Q: How does a binder grip a surface where acidic side chains, which are costly to take out of water, lie beside exposed methionines and aromatic rings? That is the problem at this largely helical site on a bacterial DUF86 domain-containing protein. The binder is a nanobody, and both chains are numbered sequentially, without an antibody numbering scheme.

Target: MLNKDYYLLLSIQETLKKIIKYSSDYLNAEDFYENDRDFDATMMNFIVLGEEVGKLSDEFKQRHDQINWEKIYGLRNIIAHHYFGINVDLIWQIVENDISKLNEQIKPLIQSK

Starting nanobody: QVQLVESGGGLVQAGDSLRLSCAASGRYDTIRYMGWFRQAPGKERERVASIFWSFGFTDYADSVKGRFTISRDNAKRTLYLQMNTLKPEDTAVYYCAAETKYREIYWGQGTQVTVSS

Predicted structure:
Amino acid sequence: MLNKDYYLLLSIQETLKKIIKYSSDYLNAEDFYENDRDFDATMMNFIVLGEEVGKLSDEFKQRHDQINWEKIYGLRNIIAHHYFGINVDLIWQIVENDISKLNEQIKPLIQSK
Amino acid sequence: QVQLVESGGGLVQAGDSLRLSCAASGRYDTIRYMGWFRQAPGKERERVASIFWSFGFTDYADSVKGRFTISRDNAKRTLYLQMNTLKPEDTAVYYCAAETKYREIYWGQGTQVTVSS
Repeated sequence: MLNKDYYLLLSIQETLKKIIKYSSDYLNAEDFYENDRDFDATMMNFIVLGEEVGKLSDEFKQRHDQINWEKIYGLRNIIAHHYFGINVDLIWQIVENDISKLNEQIKPLIQSK
Repeated sequence: QVQLVESGGGLVQAGDSLRLSCAASGRYDTIRYMGWFRQAPGKERERVASIFWSFGFTDYADSVKGRFTISRDNAKRTLYLQMNTLKPEDTAVYYCAAETKYREIYWGQGTQVTVSS
């Protein structure tokens, strides 16, 4: 593992923890969307997450292809390109299912160093 | 309710610059996104530039990247589009638009920009 990839993983973990923190107190997608502080902070951190993933080396991403790196990188584009009529249900599904999964997948990669 | 009023359009020469303004009033504190759209005669309305209001993330159509800059002034409740190196292809009615945190979308009435060769 390159040193740059290790420090990116630490940053990714911190970004994931922020997303979980900001999104965890909501009953449904609409309540989450309507809280401008937490929703906007989550969207900002999705953009950061995609950029961090985009900086990981290709060798590292190929070695750990059990993680769908393209999907995580693509979150940034979804937000950037769908500013009107943002798919709140898709965002909510990602928050409910994919963020926690990615956080658990990252933990052993950090701990193995 | 949000009201949007554009200004700053006009007739200019190719290569010139122009600055559009969009003043927001009413429940502007509910705005989550704002953007500029344009519609040329016989074409569909297209996105030009957008900004995520709270943290300033911006995005641009490929046709205007490097030439146009979206910006905001929170104190004046105003969105700007600085258009540099204008081309005849930029001729259109330019619209300001906003989406609120309640998923409501508001449009201005538009301002004409005409770029002559």

A: Every structure and binding effect here is a computed prediction, however plausible, and none is measured. At the start, the binder's CDR1 reaches target D40, Y83 and F84, while CDR2 lies along the helix carrying D40, M43, M44 and I47. CDR3 meets target residues Y33, D36, F84 and V88.

Q: With that as the working design, what does S50T+F55W do to the nanobody?

A: It is predicted to bind more weakly. In CDR2, S50 rests against target Y83, and F55 covers target M43, M44 and I47. Both replacements are larger and may crowd the interface, but the variant has no reliable pose in which to check.

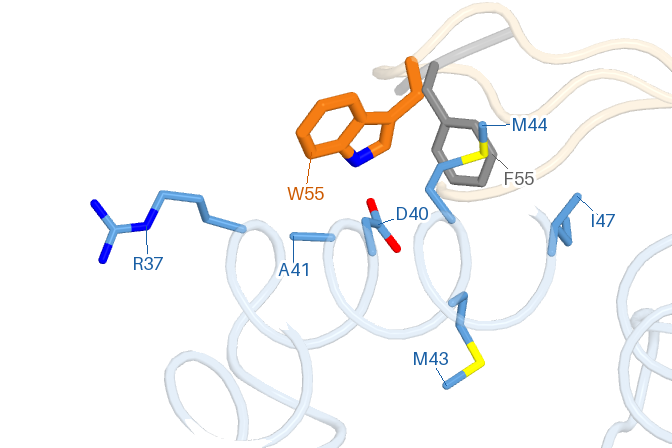
F55W near target M43, M44 and I47, with the old side chain gray, the new one orange and target residues blue. Each close-up shows one of several predicted models, with close polar atoms joined by dashes; the text goes by what most predictions agree on, which may be fewer bonds.

Q: What about R32F, in CDR1?

A: This variant is predicted to bind much more weakly, and its placement is uncertain. R32 forms a salt bridge with target D40, hydrogen-bonds to the backbone of target Y33, and lies against that residue and F39. Phenylalanine could pack beside those rings but can make neither polar bond, which probably explains the loss.

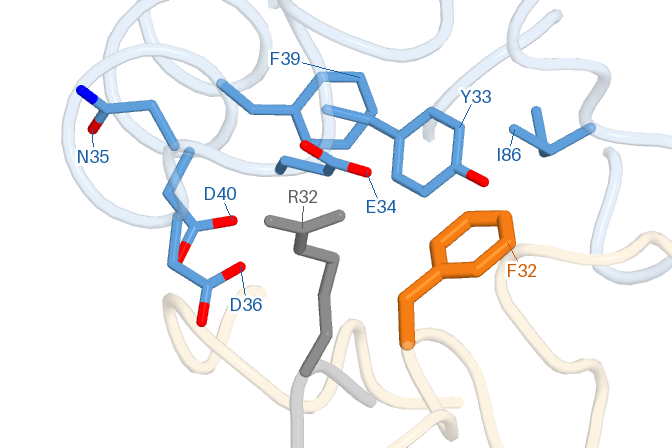
R32F beside target Y33, F39 and D40.

Q: And R32E?

A: Again, much weaker binding is predicted, with no dependable pose. Glutamate would bring a negative charge toward target D40 and nearby D36, likely turning attraction into repulsion.

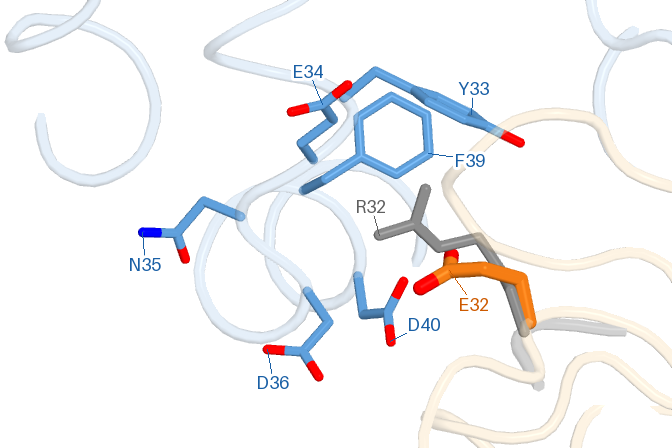
R32E laid onto the earlier design's pose, near target D36, F39 and D40.

Q: How does S50L+S54H fare?

A: The pair is predicted to bind more weakly. These small CDR2 serines sit directly against the target, S50 touching its Y83 and S54 hydrogen-bonding to its D40. Larger residues may not fit, though the new pose is too uncertain to blame either.

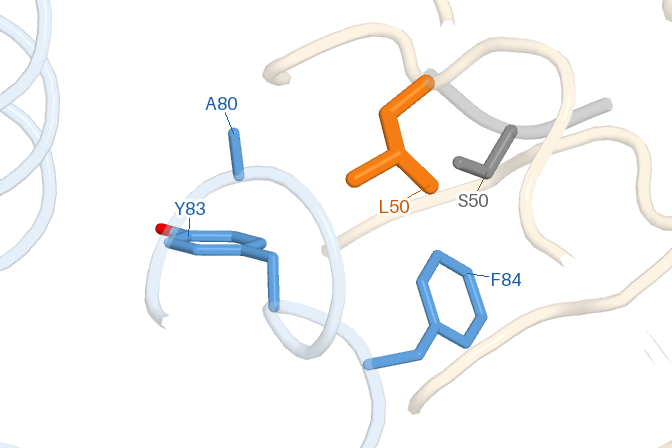
S50L near target A80, Y83 and F84.

Q: In CDR3, what comes of A97K+E99S?

A: It is predicted to bind more tightly and becomes the working design. Both positions still touch target F84, although E99's hydrogen bonds to target Y33 and the G85 backbone disappear. Binder R32 gains a salt bridge to D36 and contact with Y83, framework R47 bonds to the target's H81 backbone, and S50 leaves Y83. Removing a carboxylate from beside an aromatic ring may help, but the two mutations cannot be separated here.

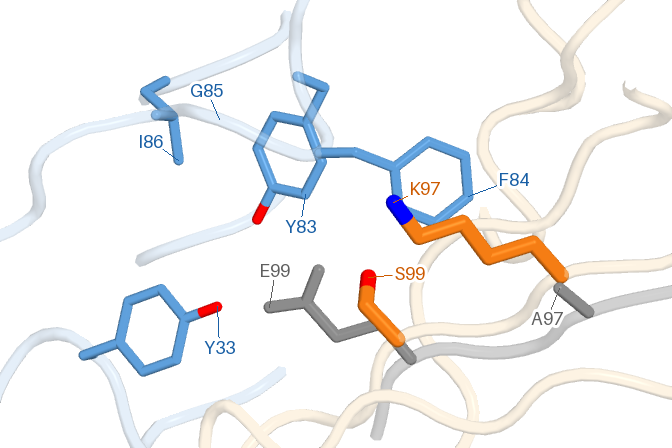
A97K+E99S around target Y33, F84 and G85.

Q: From there, what about S50L+F55D?

A: The prediction is for much weaker binding, without a trustworthy pose. S50 only grazes target A80, whereas F55 packs against target D40, M44 and I47. Aspartate would put a charge against nonpolar side chains and beside another acid, a plausible penalty, though leucine may contribute too.

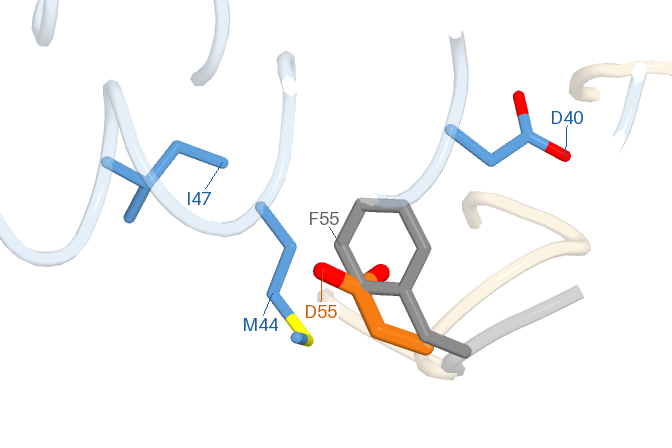
F55D laid onto the earlier design's pose, near target D40, M44 and I47.

Q: What happens with Y33A+F55H?

A: This too is predicted to bind much more weakly. The binder's Y33, in CDR1, lies against target Y83 and F84, and alanine removes its ring. Histidine offers target M44 and I47 a more polar partner than F55 does. Both patches may suffer, but no convincing arrangement emerges.

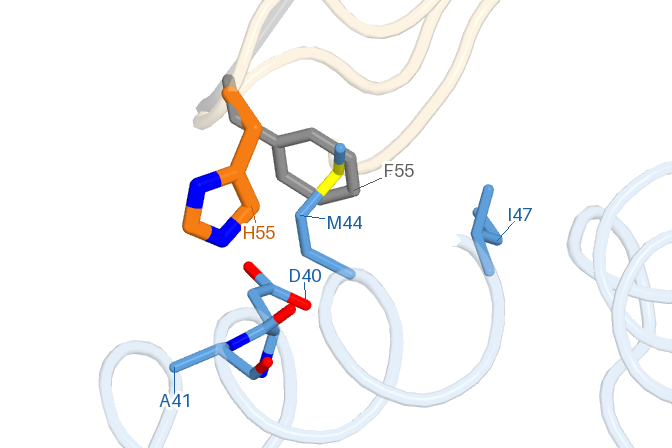
F55H near target D40, M44 and I47.

Q: And A98T alone?

A: Tighter binding is predicted, so it joins the working design. This CDR3 position only brushes target F84, before and after, and the contacts do not explain the gain. Threonine might support the loop's shape.

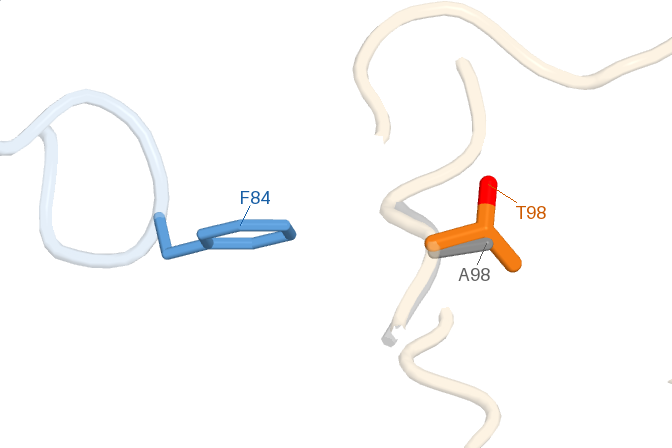
A98T near target F84.

Q: What is the result of R32M+F55Q?

A: It is predicted to bind much more weakly, with no well-defined pose. Methionine keeps much of R32's length but cannot form its salt bridges to target D36 and D40. Glutamine puts a polar amide where F55 meets target M43 and M44. Either mismatch could matter.

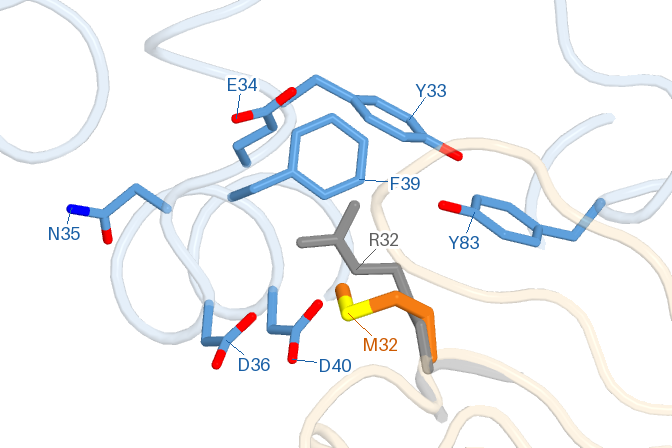
R32M laid onto the earlier design's pose, near target D36, D40 and Y83.

Q: How about R32K+Y102R?

A: Binding is predicted to be much weaker. Lysine keeps R32's charge but lacks its flat guanidinium group, which can donate hydrogen bonds in several directions. In CDR3, Y102 rests on target E34, seemingly a suitable partner for arginine. With no reliable pose the cause is unclear, but matching charges evidently does not suffice.

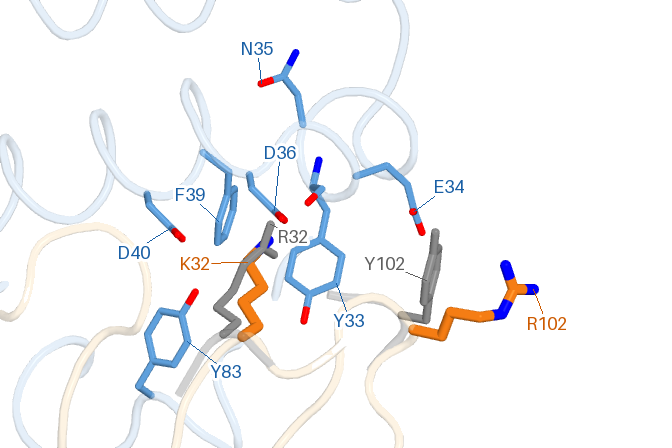
R32K+Y102R near target E34, D36 and D40.

Q: What does F57Y+S99L give?

A: The variant is predicted to bind more tightly, and both mutations carry forward. In CDR2, Y57 keeps phenylalanine's contacts with target I47 and A80 and adds a hydrogen bond to R76. L99 reaches target Y83 as well as F84, a natural setting for a hydrophobic side chain. The binder's T100 backbone also bonds to target Y33, while F55 loses M43. Either mutation could supply the gain.

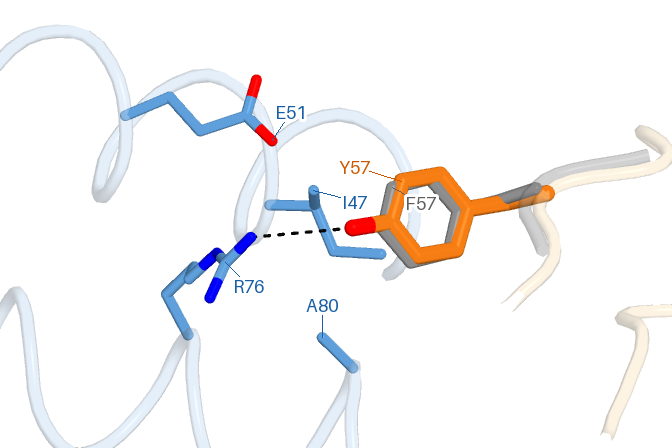
F57Y beside target I47, R76 and A80.

Q: And Y33V in the binder?

A: It is predicted to bind more weakly. Valine still touches target Y83 and F84, and binder R32 and R47 even pick up contacts with Y83 and H81, respectively. The smaller side chain presumably covers the two rings less well than tyrosine.

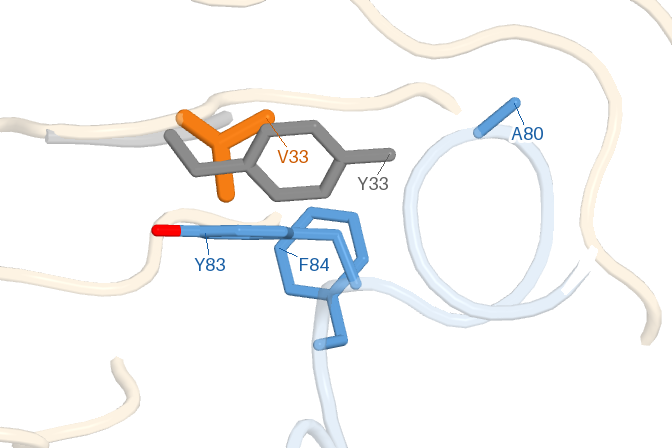
Y33V against target Y83 and F84.

Q: What follows from L99W+R103K?

A: Much weaker binding is predicted, and the placement becomes unreliable. Tryptophan may be too bulky for L99's space beside target Y83 and F84. Lysine may also lose the packing of R103, in CDR3, against target Y33 and V88.

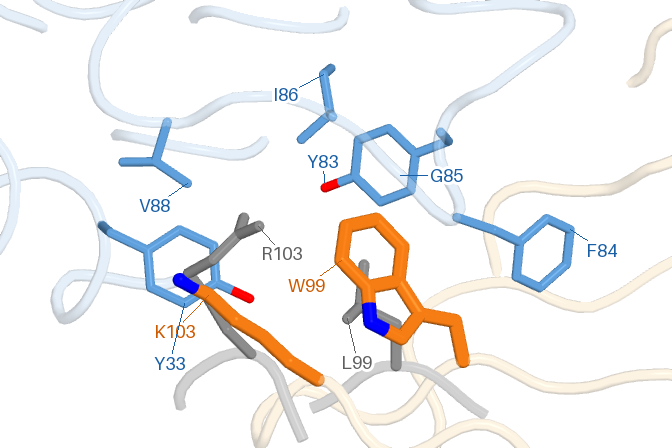
L99W+R103K around target Y33, Y83, F84 and V88.

Q: How does F55L+K97A compare?

A: It is predicted to bind much more weakly. L55 keeps target D40 but trades M44 for A41, while A97 still touches F84. Binder Y57 moves from I47 and A80 to M44, and binder R47 exchanges its bond to the H81 backbone for bonds to the A80 backbone and the H81 side chain. Leucine may simply cover the methionine poorly.

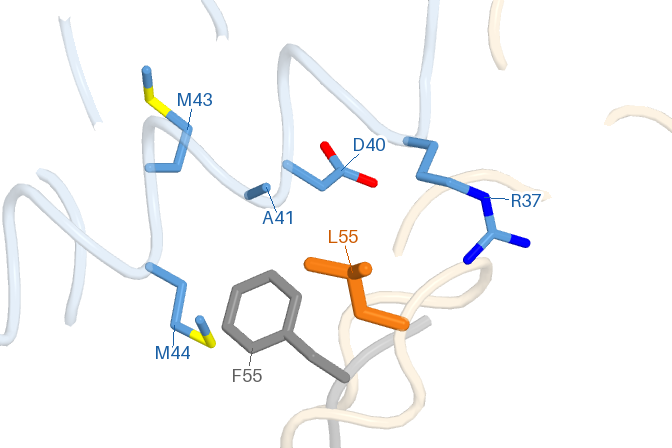
F55L near target D40, A41 and M44.

Q: What about R32K+Y33F?

A: Weaker binding is the prediction. K32 retains the salt bridges to target D36 and D40 but loses the hydrogen bond to the target's Y33 backbone. Binder F33 still packs against Y83 and F84. The missing bond is a plausible cause, although the lost tyrosine hydroxyl could also count.

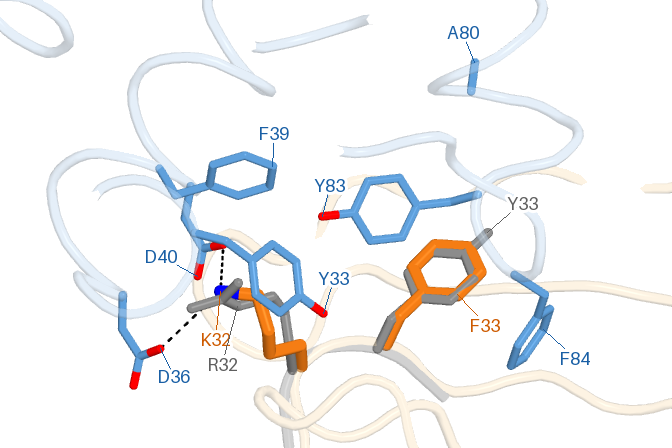
R32K+Y33F among target Y33, D36, D40, Y83 and F84.

Q: And F55I+K97A?

A: This one is predicted to bind more tightly and becomes the working design. I55 keeps both target D40 and M44, and A97 stays on F84. Binder R47 and Y57 shift much as they do with F55L+K97A. Those two variants differ only at position 55, so the predictions clearly prefer isoleucine to leucine, perhaps because branching nearer the backbone holds it against M44.

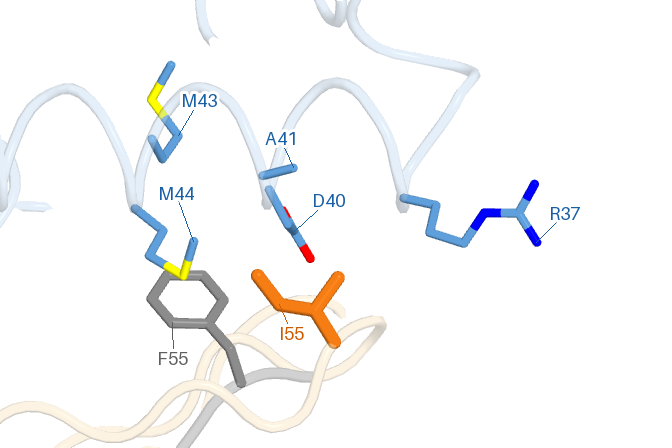
F55I near target D40, M43 and M44.

Q: What does S54H+Y57R do?

A: It is predicted to bind much more weakly, with no credible pose. S54 now nestles against target D36 and R37, hydrogen-bonding to the D36 backbone and to D40, where histidine probably cannot fit. Arginine also replaces the Y57 ring on target M44 with a charged chain.

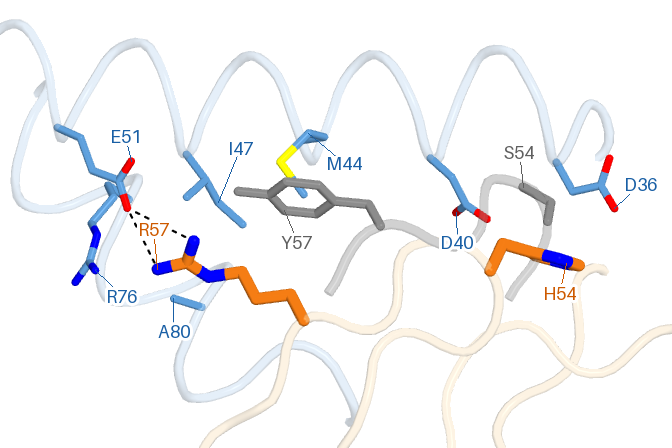
S54H+Y57R near target D36, D40 and M44.

Q: And Y33F+W53A?

A: Binding is predicted to be much weaker. Binder F33 keeps target Y83 and F84, and position 53 in CDR2 only skims target D40 either way. However, the S54 backbone loses its hydrogen bond to D40. W53 may brace the loop, though neither mutation is tested alone.

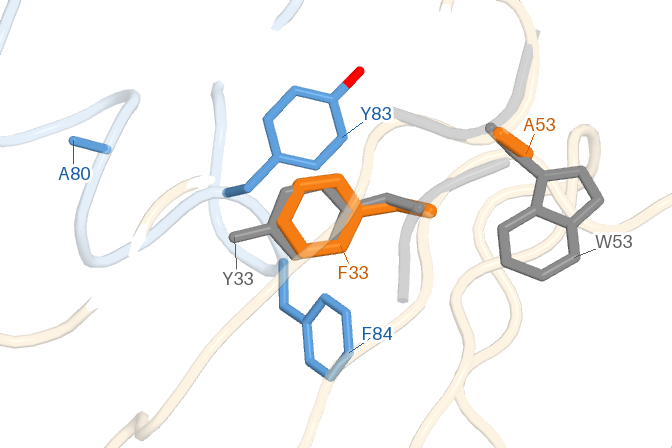
Y33F+W53A, with target A80, Y83 and F84 drawn.

Q: Which design is best overall?

A: The one reached with F55I+K97A, which is predicted to bind much more tightly than the start and has a confidently modelled interface. Position 97 is alanine again, leaving the net mutations F55I+F57Y+A98T+E99L.

Final nanobody: QVQLVESGGGLVQAGDSLRLSCAASGRYDTIRYMGWFRQAPGKERERVASIFWSIGYTDYADSVKGRFTISRDNAKRTLYLQMNTLKPEDTAVYYCATLTKYREIYWGQGTQVTVSS

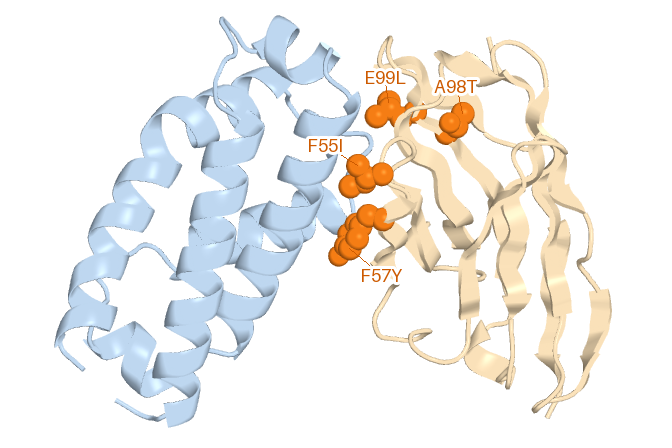
The final complex, with the target pale blue, the binder pale orange and side chains that differ from the start as orange spheres.

Q: So what does this target want from a binder?

A: The predictions favor precise hydrogen bonding at the acidic patch and well-fitted hydrophobic cover beside it. Binder R32 pairs with target D40 and bonds to the target's Y33 backbone, while the small S54 bonds to D36 and D40. Along the same helix, binder F52, I55 and Y57 cover target M43, M44 and I47 between them.

Around target Y83 and F84, they favor tyrosine at binder position 33 and leucine at 99, with F37, A97, I105 and W107 also contacting F84 and threonine at 98. Binder R47 holds target A80 and H81, and R103 lies against target Y33 and V88.

They disfavor replacing binder R32 with phenylalanine or glutamate, shrinking Y33, and choosing leucine over isoleucine at 55. Less certainly, since these come only in pairs, they argue against other replacements of R32, larger residues at 50 and 54, polar residues at 55, tryptophan at 55 or 99, and removing W53.